Designing a nanobody against UPF0225 protein GA0070604_3322

The starting design is a 115-residue nanobody that rests, mainly through its CDR2 loop, against UPF0225 protein GA0070604_3322 from Actinomycetes. All structures here are modelled, so every effect on binding is a prediction, not a measurement.

Target sequence: MARRGAGRGAAEGASGACPCGTGRPYPDCCGPIHRGVSTAATAEALMRSRFSAFAVGDVDHLLRSWHSSTRPATLRLDPGLRWLRLEVLGSDRGGLFDTAGTVRFRAHYREAGRPGTLEEHSRFVREDGHWTYLDAVPDRP

Starting nanobody: QVQLQESGGGLVQPGGSLRLSCAASGSISRFLSLGWYRQPPGKQREWVATIDRFGVLNYADSVKGRFAISRDNAKNTVYLQMNDLKPEDTAVYYCNAKKGTTESWGQGTQVTVSS

The predicted pose of the binder on its target:
Amino acid sequence: MARRGAGRGAAEGASGACPCGTGRPYPDCCGPIHRGVSTAATAEALMRSRFSAFAVGDVDHLLRSWHSSTRPATLRLDPGLRWLRLEVLGSDRGGLFDTAGTVRFRAHYREAGRPGTLEEHSRFVREDGHWTYLDAVPDRP
Amino acid sequence: QVQLQESGGGLVQPGGSLRLSCAASGSISRFLSLGWYRQPPGKQREWVATIDRFGVLNYADSVKGRFAISRDNAKNTVYLQMNDLKPEDTAVYYCNAKKGTTESWGQGTQVTVSS
């Protein structure tokens, strides 16, 4: 059994905080979700868990949490892209009793030694009782 | 709409390598996907590889393990490293960028794999 996150956890920064931005340590935040011990109860929690999965390289969690209609055929992560932290900017619906919701976020990364950001307004829907990432809300000028 | 220009094509022997570049006239950081397509002689254009805004990489089965897509947002450039080239890889290669309903294509660069 591979230790999910163990190598990355040992290399994480001095704060020990989960990359998802809650301020809690990874083992107390997104770790249980990645290990399958708990599930994300809301769209925002799923978004945070998916960001942390990108940051620690947990491809299995990303595949499990992707809506079947939009899941990529191959899931390889670009080794030149390092995800650092997430800021959740807002959300609409996506609560305990909702079946759909959206989350707006700003994700911070480093690429080729330089900092950058990605902002997205993402759609989430329940599939078989679990929150999944669907896709981006289309930009409408 | 962003303008895309491919470069790096040419003639290479089977088993050889080429690296294609796609330069964009503007920022590529917010595109939903960036990718490479190819059109073999007498055939329809077919998908080769994509990289999305999250850094998720996808490849056609025919090139998996031999081709590698990458990007550099600061340079507005997308790359395709092609290794272990085969005659079947002969095609015009096109760079593609998608954002919402907008889709941009380059003019293409010829890759010929021939002994």

Numbering runs sequentially along each chain, not by an antibody scheme. The binder's G55 and L57 form backbone hydrogen bonds with D78 and R76 in a target loop. Binder F54 lies against the target's own F54, L118, E120 and Y133, and binder R53 makes a salt bridge to target E120. In the framework, binder R71 and N73 engage target E111. Every mutation is made in the binder, on the best design so far, called the baseline.

1. What does N58H/Y59F do in CDR2? The variant is predicted to bind far more weakly. Binder position 58 trades a hydrogen bond with target T74 for packing against P72, while F59 settles on target R76, which the tyrosine only grazed. These contacts do not explain so large a drop, and the two mutations cannot be judged separately.

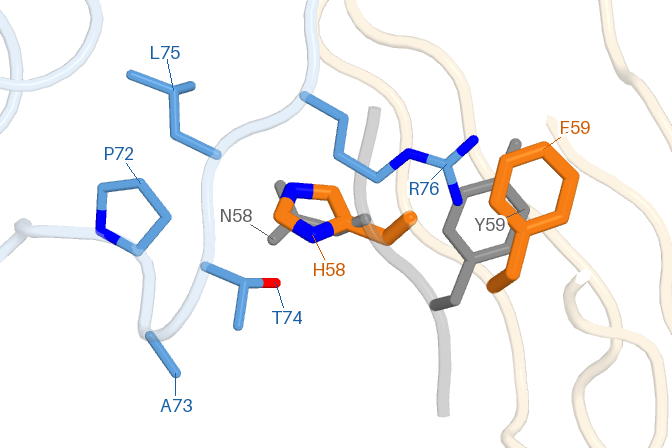
N58H/Y59F beside target P72 through R76, with old side chains in gray, new ones in orange and target residues in blue. In every panel, a dashed line is a polar contact in that particular model; the text counts only contacts that most of the models share.

2. What happens when G55W puts the largest side chain in place of the smallest? The modelled interface deteriorates. The tryptophan reaches target D78, L81, W83, Y109 and E111, but the backbone hydrogen bond to D78 disappears. Binder I51, L57 and R71 also lose contacts with target D78, L77 and E111, respectively. The added surface apparently cannot make up for unsettling the loop.

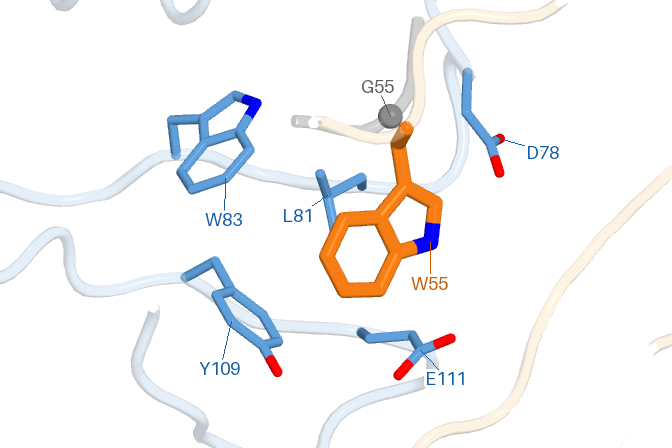
G55W with target D78, L81, W83, Y109 and E111.

3. How does N58I fare? It is expected to enhance affinity and becomes the baseline. The hydrogen bond to target T74 again gives way to packing on P72, so that bond is dispensable, and a branched hydrocarbon plausibly suits the nonpolar proline ring. Binder F54 also leaves target Y133 and gains W83 and F105, while binder N73 adds a hydrogen bond to target E111.

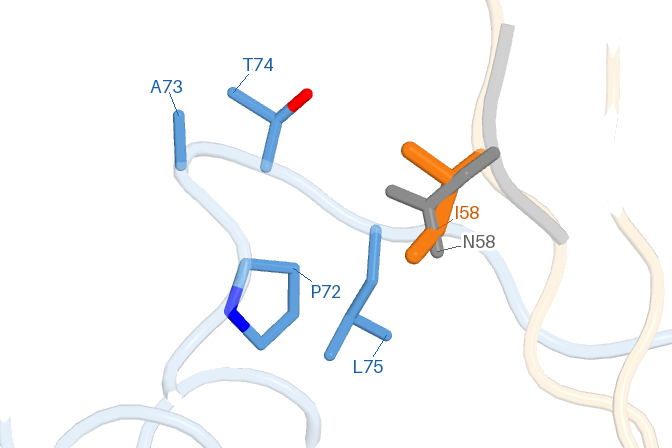
N58I beside target P72, A73, T74 and L75.

4. And R53G/F54M, which changes two neighbors in CDR2? This variant is predicted to bind more tightly, and both mutations are kept. Binder position 53 gives up its salt bridge to target E120 and its packing on L118. M54 retains the phenylalanine's contacts with target F54, W83, F105 and L118 and its backbone hydrogen bond to W83, losing E120 but adding F51. Binder L32 gains target A136, although several framework contacts with target E111 and R114 go. Flexible methionine may fit this aromatic pocket better than a rigid ring, but neither mutation is tested alone.

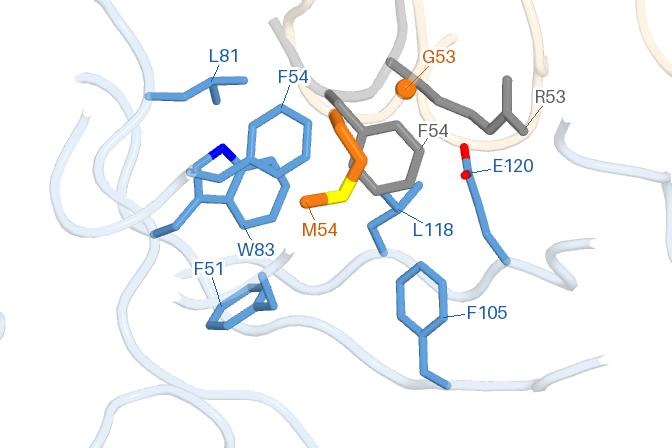
R53G/F54M among target F51, F54, L81, W83, F105, L118 and E120.

5. What comes of L32M/I58F, spanning CDR1 and CDR2? Affinity is expected to fall sharply. Binder L32 sits against target A136, V137 and P138, whereas methionine only brushes them. F58 still meets target P72. The loosened CDR1 contact could be responsible, as could a ring at position 58, a feature shared with the first variant.

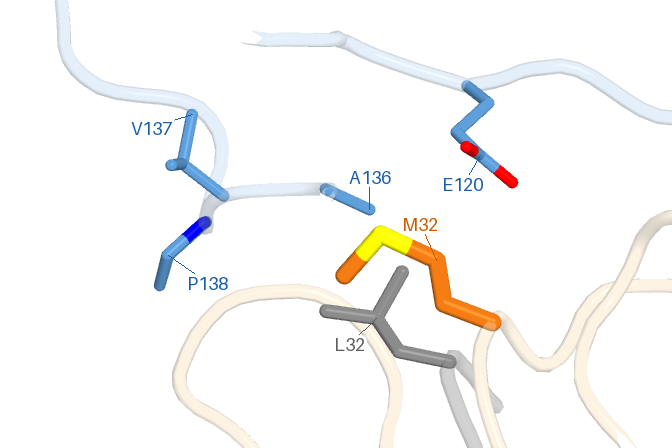
L32M beside target E120, A136, V137 and P138.

6. Does S29N/G55A change the picture? The modelled interface deteriorates badly. Binder position 29 stays at the fringe, near target L118. A55 keeps the backbone bond to target D78 and adds packing on D78 and L81. However, binder I51 loses target D78, and the hydrogen bonds from binder M54 to target W83 and binder K64 to target T74 vanish. The added methyl group may displace its neighbors, though S29N could contribute.

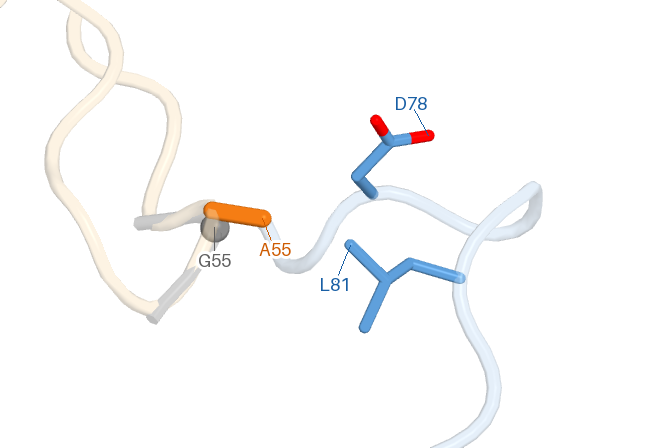
G55A with target D78 and L81.

7. What about L34N/I58V/K99N, with a mutation in each CDR? Together they are expected to enhance affinity, and all three enter the baseline. Binder position 34 has no lasting target contact before or after, and V58 holds target P72 as isoleucine does. In CDR3, N99 lies against target P138 and D139, where lysine only skims P138. That is the clearest change in contacts, but the gain belongs to the trio.

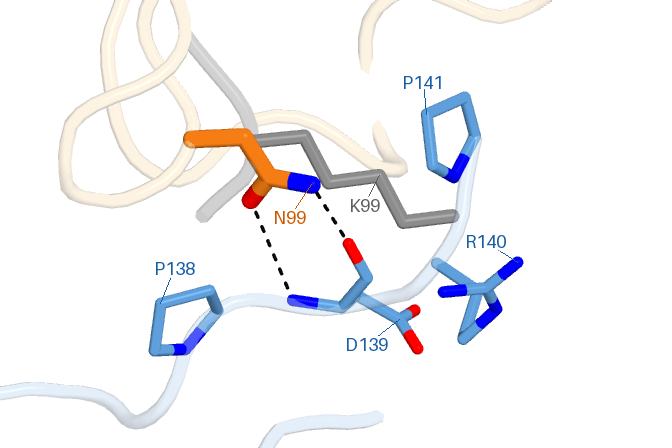
K99N beside target P138, D139, R140 and P141.

8. How does the complex respond to G53M/G55I/N99W? It is predicted to bind much more weakly, and no reliable pose emerges. In the baseline, binder G53 lies near target W83, L118 and E120, G55 bonds to D78, and N99 rests on P138 and D139. Enlarging all three may crowd the interface, but there are no trustworthy new contacts to show where.

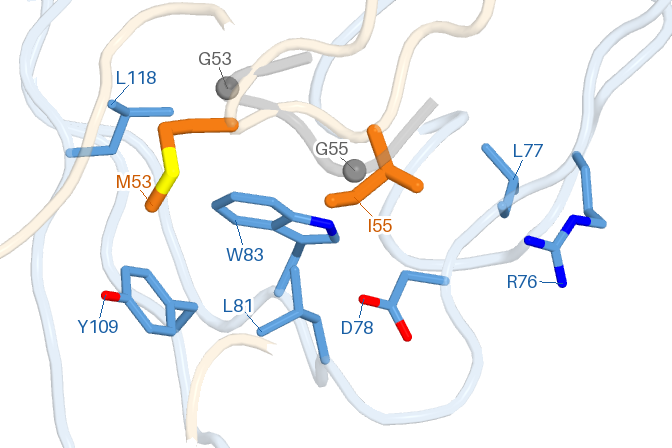
G53M/G55I with target R76, L77, D78, L81, W83, Y109 and L118.

9. What if only the two glycines change, as G53L/G55N? Predicted affinity drops steeply, again without a dependable pose. Glycine permits backbone angles that other residues resist, so the binder's turn may need it to present M54 to the pocket and pair with target D78. Position 55 is the likelier culprit, given its earlier variants.

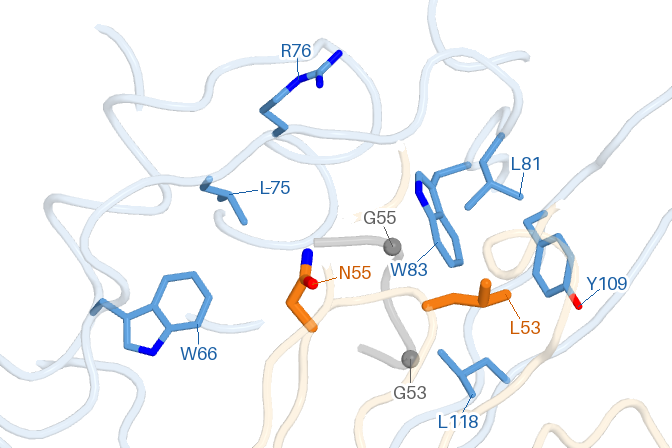
G53L/G55N with target W66, L75, R76, L81, W83, Y109 and L118.

10. What is the effect of L57Y, further along CDR2? The modelled interface deteriorates severely, leaving the binder's placement uncertain. Binder L57 both hydrogen-bonds to the backbone of target R76 and packs along R76, L77 and D78. A broad, rigid ring may not fit there while the backbones stay paired.

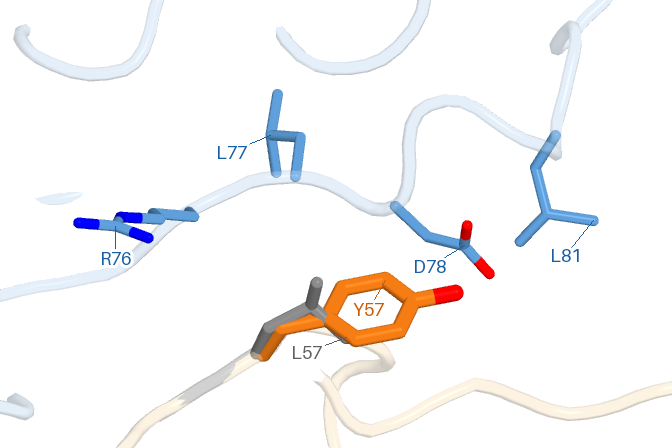
L57Y, laid onto the baseline's pose, beside target R76, L77, D78 and L81.

11. And L57F, the same ring without the hydroxyl? It too is predicted to bind far more weakly, with no convincing pose. Tyrosine's polar group therefore cannot be the whole problem. The target loop from R76 to D78 seems to prefer leucine's smaller, branched shape.

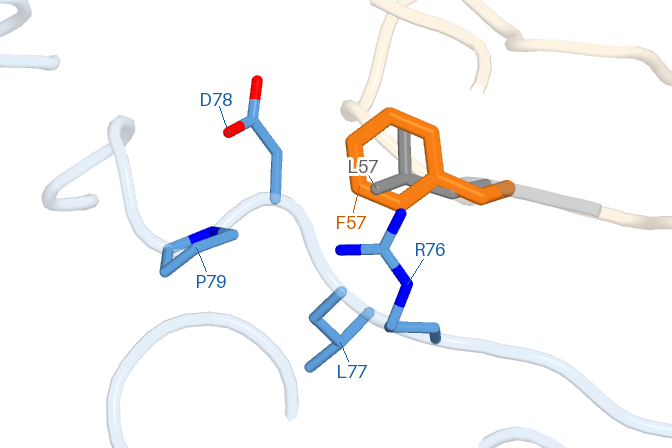
L57F beside target R76, L77, D78 and P79.

12. Where does N99S leave the design? Expected affinity is about the same, and the baseline stands. Serine only grazes target P138, giving up asparagine's packing on P138 and D139. That packing evidently matters little, which cautions against crediting K99N alone for the seventh variant.

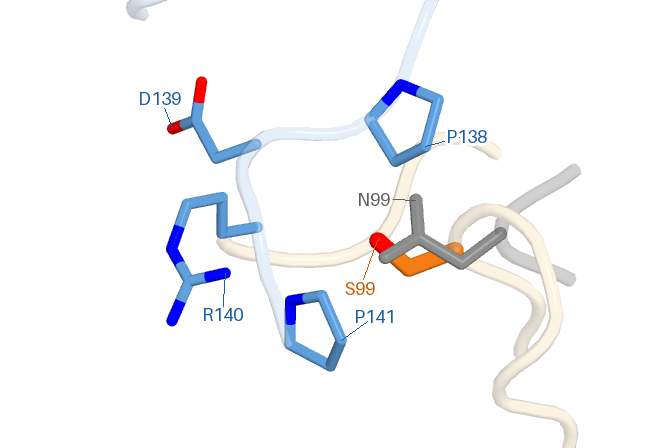
N99S beside target P138, D139, R140 and P141.

13. How do the two hydrophobic substitutions M54I/N99L behave? They are expected to reduce affinity greatly, and the pose becomes unreliable. Binder M54 reaches five target residues, including F51 and F105. Isoleucine is shorter and branches next to the backbone, so it may fit this pocket poorly. The tolerance of serine at 99 points toward M54I, without clearing N99L.

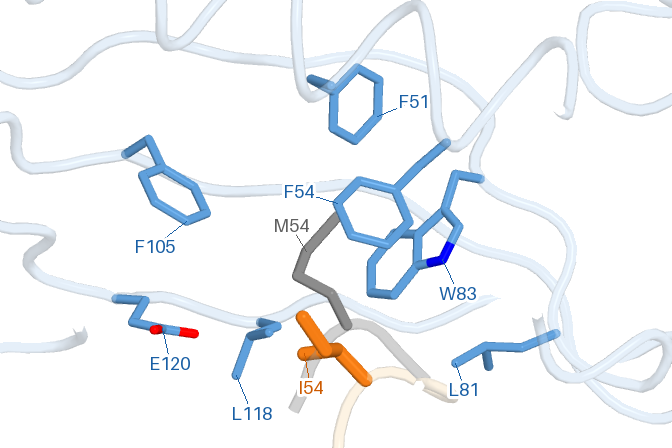
M54I among target F51, F54, L81, W83, F105, L118 and E120.

14. What follows from I51L/G55T/G100P? Binding is predicted to be much weaker, with no settled pose. In the baseline, binder I51 and G55 both meet target D78, while binder G100 just reaches target P138. Threonine and proline each restrict a formerly flexible backbone. The result fits the pattern at position 55, though any of the three could contribute.

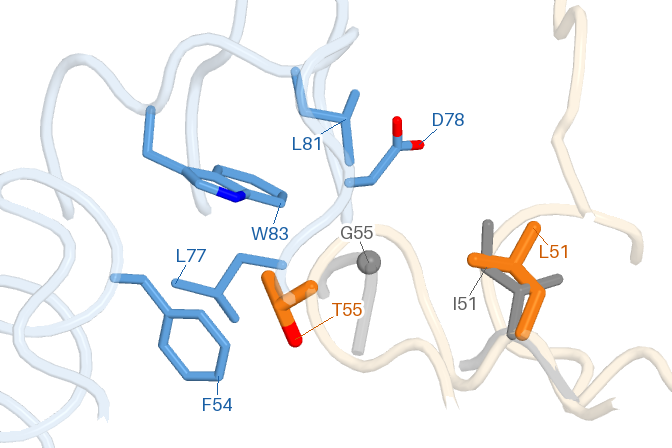
I51L/G55T, laid onto the baseline's pose, with target F54, L77, D78, L81 and W83.

15. What does G55A do by itself? The modelled interface deteriorates sharply. Alanine keeps the backbone bond to target D78 and packs against that residue, but binder M54 loses its backbone bond to target W83, as in the sixth variant. One methyl group is enough, perhaps because it distorts the turn. Since tryptophan costs less on an earlier baseline, size alone is unlikely to be the explanation.

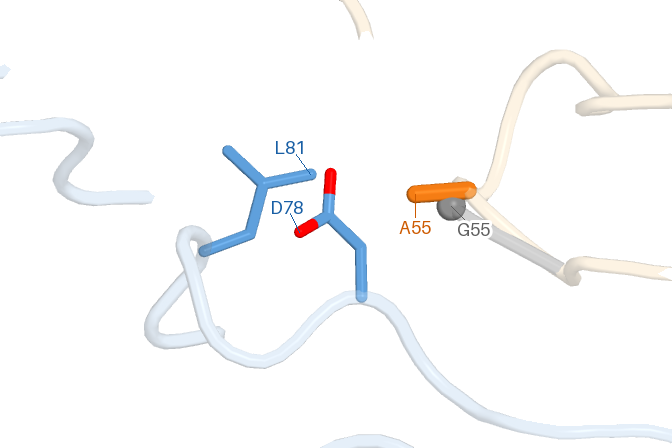
G55A alongside target D78 and L81.

16. Does a positive charge, N99R, make a difference? Predicted binding is essentially unchanged, so asparagine stays. Arginine packs on target P138 and hydrogen-bonds to the backbone of R140, but no longer rests on D139. This edge of the site appears to accept quite different polar side chains.

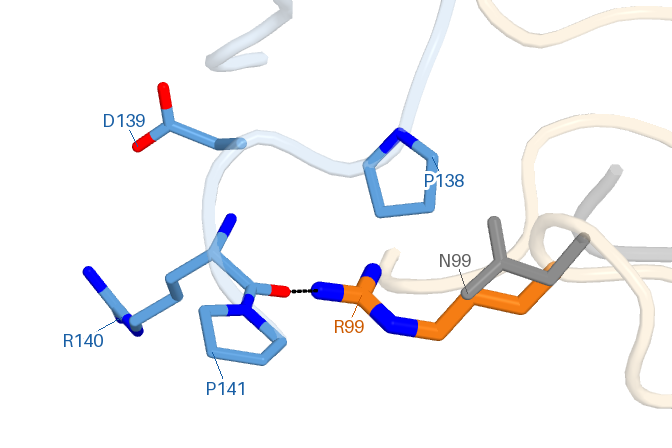
N99R beside target P138, D139, R140 and P141.

17. What results from S29G/I51L/Y59K? The combination is expected to reduce affinity substantially, and the binder shifts. Binder G29 and L51 have no stable contacts, so the packing of I51 on target D78 is gone, while K59 skims target T74 where tyrosine skims R76. Binder R30 gains target L81, Y109 and a salt bridge to E111, but binder L32, L57 and K64 lose target A136, L77 and T74, respectively. The new contacts apparently do not compensate, and no single mutation can be blamed.

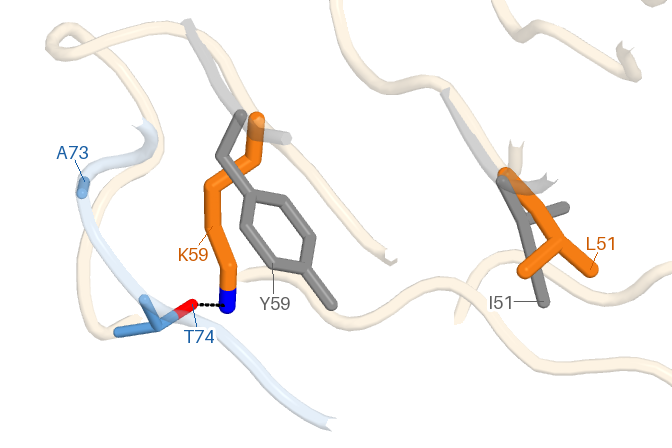
I51L/Y59K near target A73 and T74, with the old binder laid onto the new pose.

The best design is the seventh variant, which differs from the start by L34N/R53G/F54M/N58V/K99N. It is predicted to bind far more tightly than the starting nanobody, with a confidently modelled interface.

Final nanobody: QVQLQESGGGLVQPGGSLRLSCAASGSISRFLSNGWYRQPPGKQREWVATIDGMGVLVYADSVKGRFAISRDNAKNTVYLQMNDLKPEDTAVYYCNAKNGTTESWGQGTQVTVSS

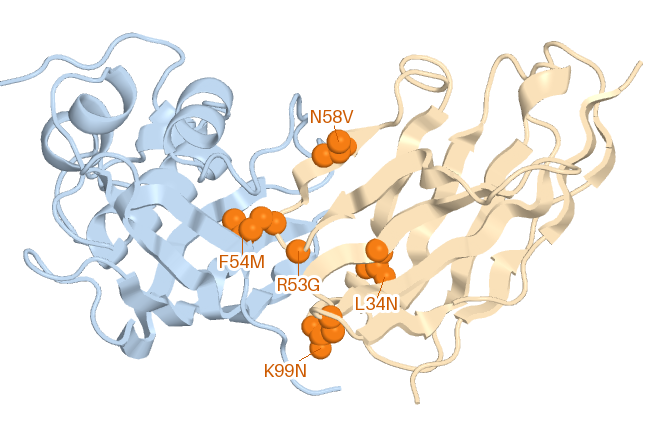
The whole final complex, with the target in pale blue, the binder in pale orange and side chains that differ from the start as orange spheres.

What does this target want from a binder? The predictions favor a CDR2 whose backbone pairs with target R76 and D78, with glycine at 55 and leucine at 57. They favor methionine at 54, alongside glycine at 53, to fill the pocket of target F51, F54, W83, F105 and L118, and valine or isoleucine at 58 against target P72. Binder I51 on target D78, V56 on target F54, W66 and L75, and L32 on target A136 to P138 complete the packing. Framework K64, D72 and N73 add polar contacts with target T74, R114, and Y109 and E111, respectively. Binder position 99 accepts asparagine, serine or arginine.

The predictions argue most clearly against replacing binder G55 or putting an aromatic ring at 57. Rings at 58, isoleucine at 54, leucine at 51 and methionine at 32 are also suspect, though they appear only in combinations. Throughout, extra contacts seem to count for less than keeping CDR2 seated.